# Fitting a minibinder to a Dabb family protein

How does a binder cover a greasy patch while satisfying the polar groups around it? That was the problem posed by this site on a Dabb family protein, where leucine, methionine and proline side chains lay among serine, glutamine and glutamate, across helices and neighbouring strands.

The target sequence: MFIHGFLFRWQPGATEEQIARAQREILAFQGVIPGLREVHVGENLADNKGDYTFAGVMIFESKEIYAGYSAHPAHQALLQWLMPLIEPIEFDLEG

The starting minibinder, 94 residues long: QTLEEQVERVINSHARMMANQLGVRGPERVSAETLLRFMEAFAETQGIDTTKLDKSDPNDVRLFLSKVYVAVKGLSPAEKEALGEEFRKVVAAQ

The two are predicted to dock like this:
Amino acid sequence: MFIHGFLFRWQPGATEEQIARAQREILAFQGVIPGLREVHVGENLADNKGDYTFAGVMIFESKEIYAGYSAHPAHQALLQWLMPLIEPIEFDLEG
Amino acid sequence: QTLEEQVERVINSHARMMANQLGVRGPERVSAETLLRFMEAFAETQGIDTTKLDKSDPNDVRLFLSKVYVAVKGLSPAEKEALGEEFRKVVAAQ
């Protein structure tokens, strides 16, 4: 099992609609990305989150499966419009 | 903040994101100018146009470096390891 976590800090111009779109498109990876077990993404509810108001966790069958996701066309398509709007921090775990 | 300061923040922020993706520590010890040159060199290997980048415009730099980061995310594990080794050399030279 490979756990891919992420936190986003949004650029000042990011809109509520764009934030909702990001959540929707990431959730939609369930059923599209081979070997993706679980997707959890949305508002970061932690008291000490600072500016990282958006967070998620994606659980893959293996590290090898996750490597395929990193380059997957659906993920790349999301990043084309999303990356200019965010500053991500990521955490990856094997379990 | 001046435009120069904004550009430096964008470069440093994106260099940190790239370093995190590659498992590289300490990019903050490297000048923004050197970090940008490293990221431009990588961009060229990926077919990302570096010739029209306005380095004095924070928005242009951010859009450019966003493309660089997307390219980093698309690398294979072996390619990420190799790029990380190159990035560590840049950090170590400081």

Every structure and every change in binding here was predicted, and none was measured.

At the start, most contacts came from binder helix 3, which lay against target L79, M83 and P84, while M17 on binder helix 1 touched target P88. We will compare each design with the baseline, meaning the best design up to that point.

## 1. L63F and Y69N

Against the target, L63F with Y69N made for a worse predicted binder. In helix 3, binder L63 had rested on target P84, and Y69 on target M83. The variant could not be placed reliably, so its contacts are unknown. Phenylalanine may have crowded the proline, or the small, polar asparagine may have left the methionine uncovered.

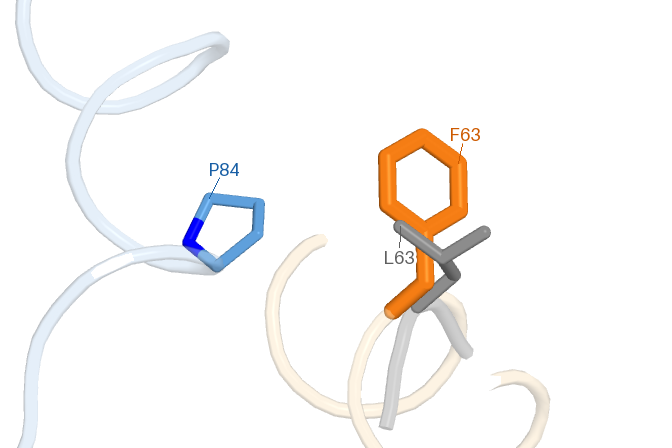
Binder mutation L63F near target P84, with the old side chain in gray, the new one in orange and the target residue in blue. Dashes in these pictures mark polar contacts in a single prediction; the text follows the consensus of the predictions, so the two can differ.

## 2. R62M and V70A

When R62M and V70A were introduced into the baseline, predicted binding was greatly weakened. Binder R62 had leaned on target Q11, in a loop, while V70, further along helix 3, touched target L79 and M83. No dependable pose emerged. Alanine offers less nonpolar surface than valine, and methionine lacks arginine's charge, so either mutation could have mattered.

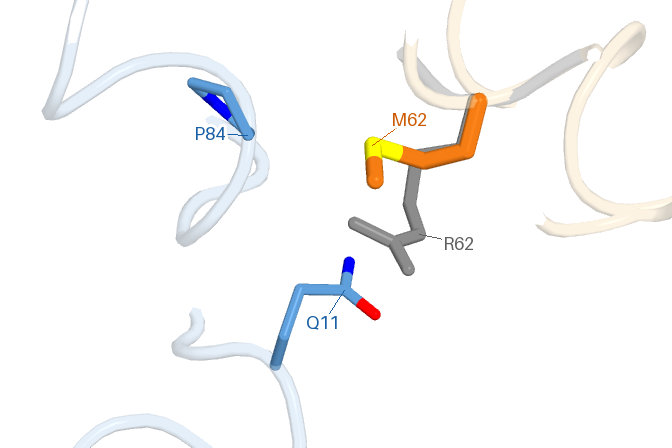
Binder R62M with target Q11 and P84, the variant laid onto the earlier design's pose.

## 3. R62V and S66T

Modelled engagement of the target by the R62V, S66T variant waned sharply. Binder S66 had fitted against target M83 and P84, a helical turn from R62, but the new contacts were uncertain. Both replacements branch close to the backbone, which may have suited neither the helix nor that close fit.

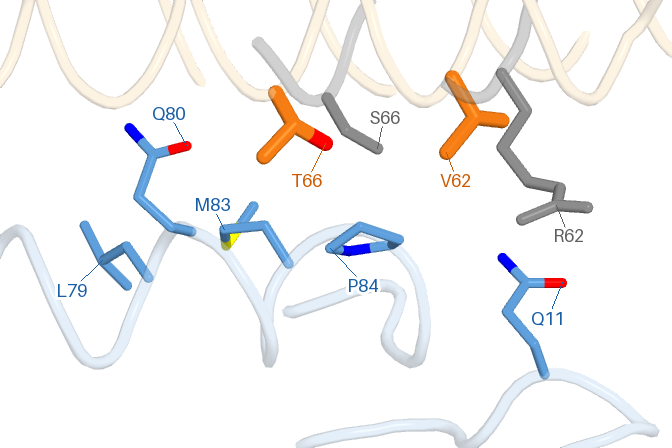
Binder S66T and R62V with target Q11, L79, Q80, M83 and P84.

## 4. V70Y and P77W

V70Y with P77W made for a far worse binder in the prediction. Besides its nonpolar contacts, binder V70 had hydrogen-bonded through its backbone to target Q76, whereas P77, in binder helix 4, had no lasting target contact. Without a trustworthy pose, we can only suspect that tyrosine was too large for valine's place.

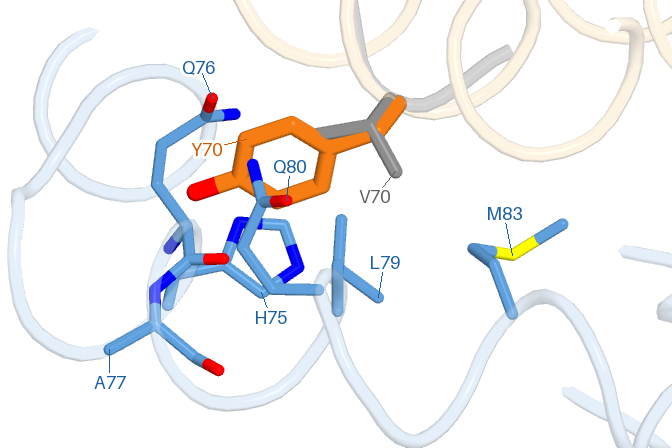
Binder V70Y, overlaid on the earlier pose, with target residues including Q76, L79 and M83.

## 5. Y69V and V70N

With Y69V and V70N in the baseline, computed binding fell steeply. Binder Y69 and V70 had together covered target M83, with V70 also reaching target L79. The variant found no convincing placement. Shrinking one side chain and making its neighbour polar plausibly spoiled the match to this greasy surface.

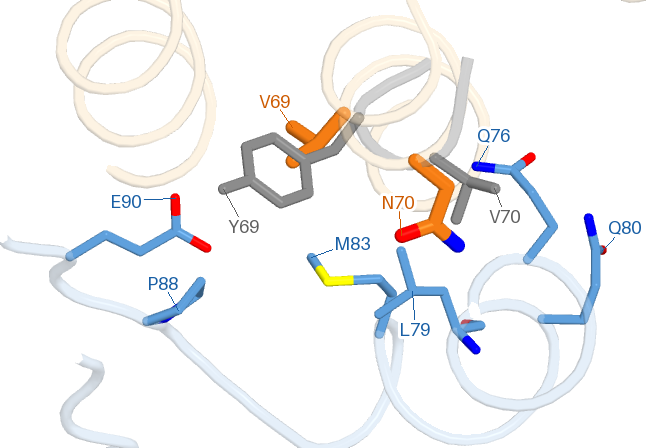
Binder V70N and Y69V, overlaid on the earlier pose, with target residues including L79, M83 and P88.

## 6. R62S and S66M

Predicted engagement by the R62S, S66M variant dropped a long way. Binder R62 had reached target Q11, and S66 had sat against target M83 and P84; what replaced those contacts was unresolved. Serine may have been too short for the first position, or methionine too long for the second.

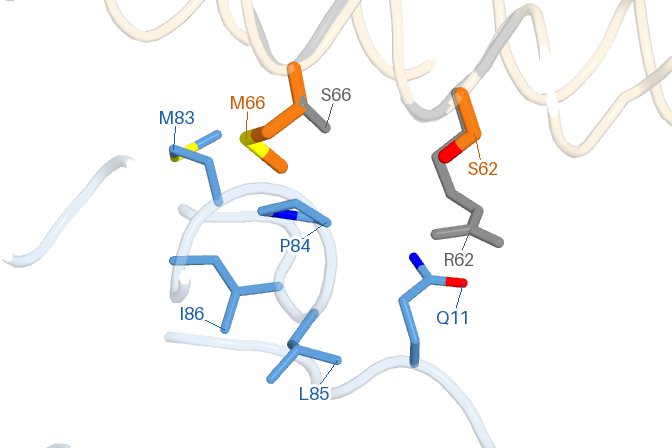
Binder R62S and S66M, superimposed on the earlier pose, with target Q11, M83, P84, L85 and I86.

## 7. S66D and G74W

S66D and G74W together made for a much poorer predicted binder. Binder G74, in helix 3, had only grazed target A71 and Q76, and the variant had no reliable pose. Tryptophan may have lacked room there. Aspartate at binder position 66 would also put a charge beside target M83 and P84, which offer it little compensation for lost water.

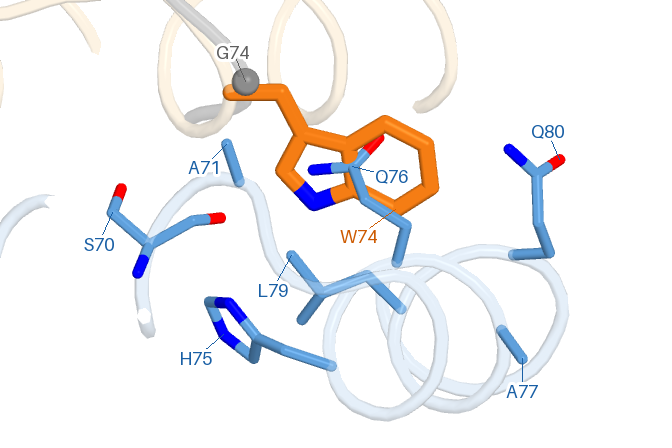
Binder G74W, laid onto the earlier pose, with target residues including S70, A71 and Q76.

## 8. R62F and K73T

When R62F and K73T entered the baseline, modelled binding was severely weakened. Binder K73, in helix 3, had touched target L79, formed a salt bridge with target E90 and hydrogen-bonded through its backbone to target S70. Binder R62 had met the polar target Q11, perhaps a poor partner for phenylalanine. With no clear pose, this design alone could not separate the two mutations.

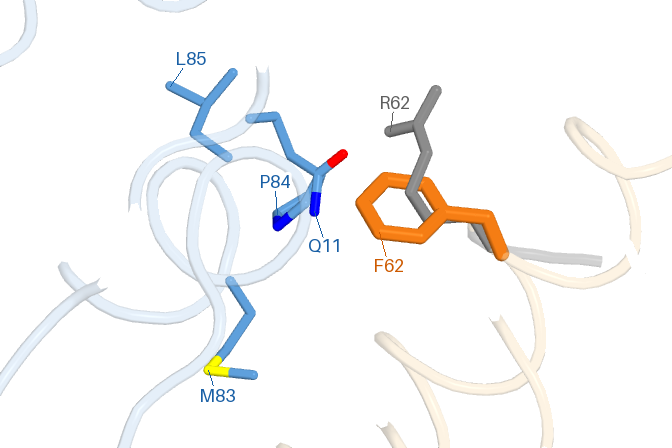
Binder R62F, laid onto the earlier pose, with target Q11, M83, P84 and L85.

## 9. Y69E and K73G

Engagement by the Y69E, K73G variant was predicted to wane greatly. Binder Y69 and K73 had covered target M83 and L79 respectively, and the new arrangement was uncertain. Glutamate would bring charge to a nonpolar contact, while glycine removes a side chain and tends to loosen a helix. The starting design remained the baseline.

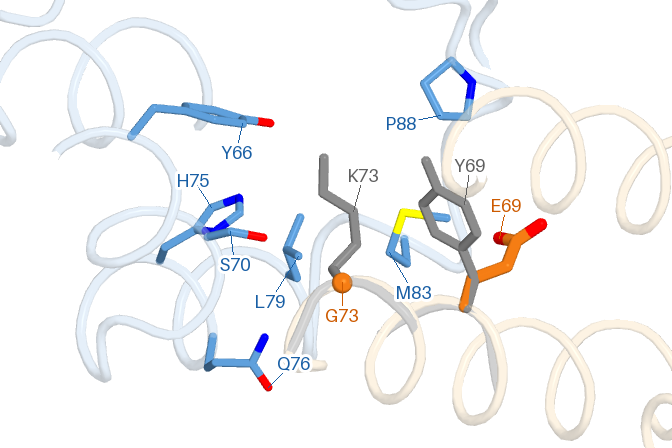
Binder K73G and Y69E, overlaid on the earlier pose, with target residues including S70, L79 and M83.

## 10. R9H and K73T

Against the target, R9H with K73T made for a far better predicted binder. In helix 1, binder R9 had lacked a steady partner, but H9 hydrogen-bonded to target E87. Binder T73 gave up the salt bridge to target E90, kept the contacts with target S70 and L79, and added a hydrogen bond to target Q76. Binder V70 also picked up target Q80.

The new hydrogen bonds may explain the gain, though neither mutation was tested alone. Recall that design 8 also contained K73T, so the accompanying mutation mattered greatly. R9H and K73T were both carried forward.

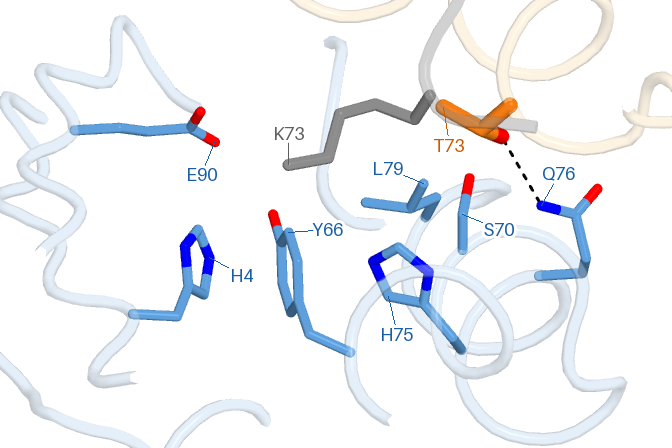
Binder K73T with target residues including S70, Q76, L79 and E90.

## 11. R62D and S66L

When R62D and S66L were introduced into this new baseline, predicted binding was weakened. Binder R62 had hydrogen-bonded to target Q11, and S66 had touched target M83 and P84. Now the binder sat differently: D62 formed a salt bridge with target R24, and L66 lay against target R24 and E25. These contacts apparently did not make up for the original fit.

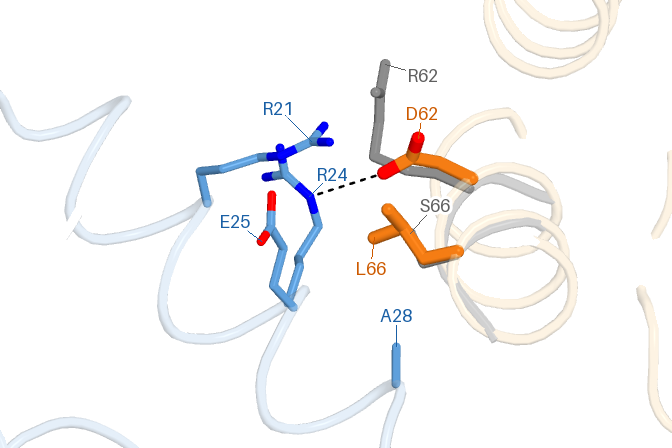
Binder S66L and R62D with target R21, R24, E25 and A28, the old binder laid onto the new pose.

## 12. S56N and P77L

Computed engagement by the S56N, P77L variant persisted essentially unchanged. Binder position 56 lay in a loop and position 77 in helix 4. Neither held a consistent target contact before or after, which probably explains the indifference, and neither mutation was kept.

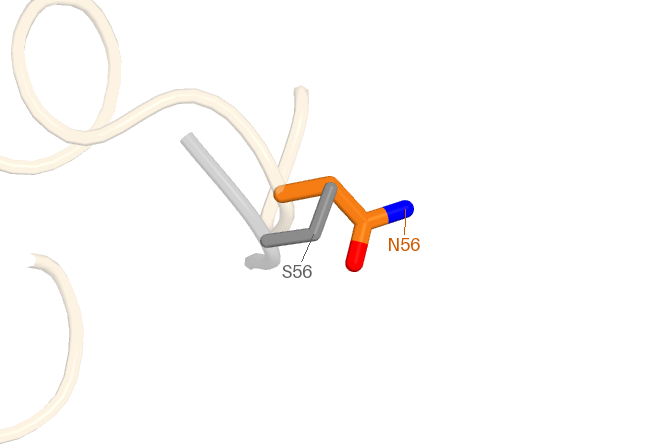
Binder S56N, with no target residue close enough to be drawn.

## 13. Q21S and R62N

Q21S with R62N made for a worse modelled binder. In helix 1, binder Q21 had hydrogen-bonded to target S70. Serine lost that bond, and binder K80, in helix 4, lost its own bond to the same residue. Binder N62 exchanged arginine's contact with target Q11 for a hydrogen bond to the backbone of target P84. Both replacements were polar but presumably too short for the old partners.

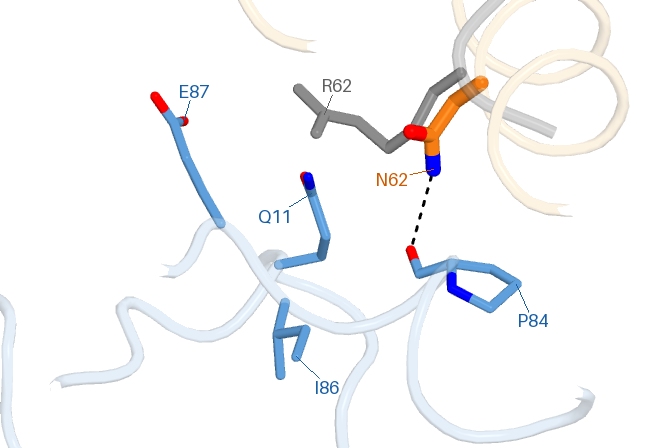
Binder R62N with target Q11, P84, I86 and E87.

## 14. M17L

When M17L alone was introduced, predicted binding improved. In the baseline, binder M17 had touched target M83 and P88. Leucine touched only P88, and binder V70 lost its contact with target Q80, so the contacts do not explain the gain. Perhaps the less flexible leucine cost less to hold in place. M17L joined the baseline.

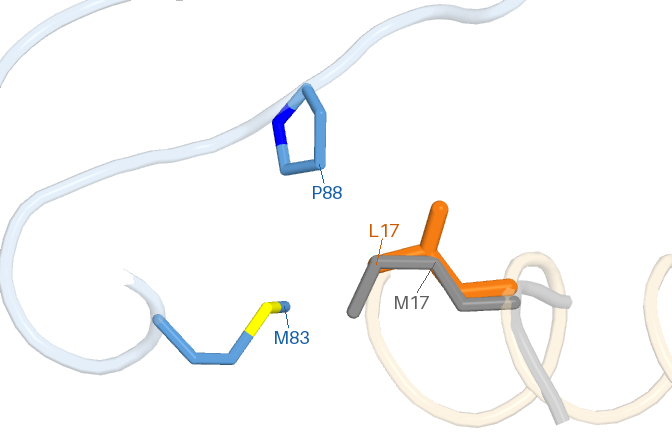
Binder M17L with target M83 and P88.

## 15. S66M and T73L

Expected engagement by the S66M, T73L variant fell away sharply. Binder T73 had hydrogen-bonded to target Q76, something a leucine side chain cannot do. Methionine again added bulk where binder S66 had met target M83 and P84. Either could have contributed, but no credible pose was available to check.

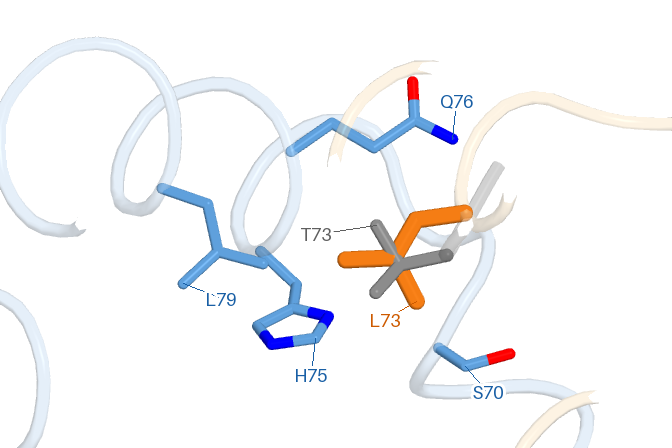
Binder T73L with target S70, H75, Q76 and L79.

## 16. L17W and S66W

L17W with S66W made for a far weaker predicted binder. Binder L17 had rested on target P88, and S66 on target M83 and P84. The variant's placement was unresolved, but two large indole rings may have held helices 1 and 3 away from the surface.

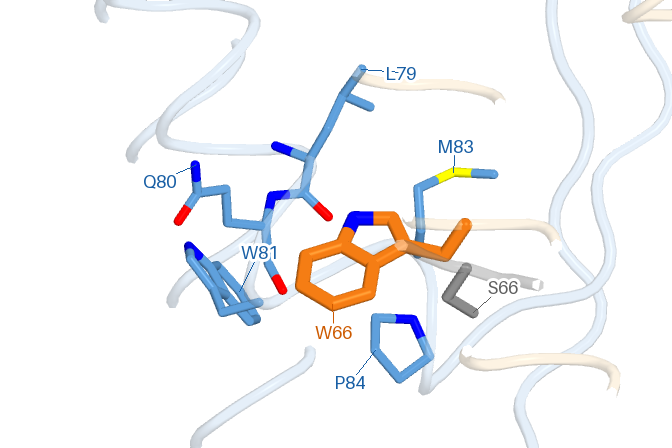
Binder S66W with target L79, Q80, W81, M83 and P84.

## 17. T73Q

When T73Q was introduced into the baseline, computed binding was weakened. Like threonine, binder Q73 contacted target S70 and L79, and it added a bond between its backbone and that of target A71. Binder Y69 gained contacts with target L79 and E90, and the backbone of V70 bonded to target Q76.

However, the hydrogen bonds from binder position 73 to target Q76 and from binder Q21 to target S70 disappeared. The longer side chain seems to have rearranged a polar network that suited threonine better, and it was not kept.

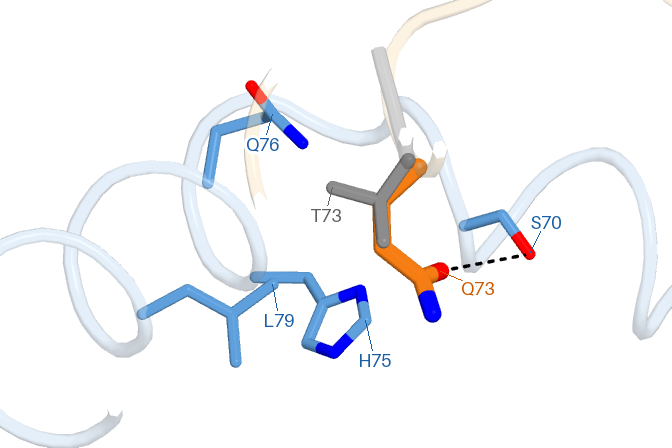
Binder T73Q with target S70, H75, Q76 and L79.

## What this target wants from a binder

The best overall was design 14, which carried R9H, M17L and K73T and was predicted to bind far better than the start.

Its sequence: QTLEEQVEHVINSHARLMANQLGVRGPERVSAETLLRFMEAFAETQGIDTTKLDKSDPNDVRLFLSKVYVAVTGLSPAEKEALGEEFRKVVAAQ

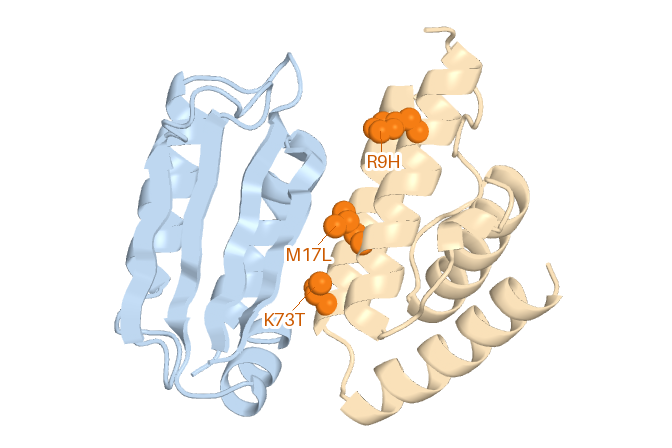
The whole final complex, with the target pale blue, the binder pale orange and the side chains that differ from the start as orange spheres.

The predictions favored a closely fitted centre, with binder L63, S66, Y69 and V70 covering target L79, M83 and P84, and binder L17 resting on target P88. That suggests leucines at 17 and 63, a very small side chain at 66, an aromatic ring at 69 and a compact nonpolar one at 70.

Around that centre, they favored hydrogen-bonding side chains of suitable length. Binder H9 reached target E87, N20 reached target E90, Q21 and K80 shared target S70, R62 met target Q11, and T73 met target Q76. The original salt bridge from binder K73 was dispensable.

They disfavored designs that put bulk or charge at binder position 66, replaced R62, or disturbed Y69 and V70. Those warnings all came from paired mutations, so the individual costs remain uncertain. The cleanest predicted preferences were for leucine over methionine at 17 and threonine over glutamine at 73, and both suggest judging a side chain by its fit rather than by how many residues it touches.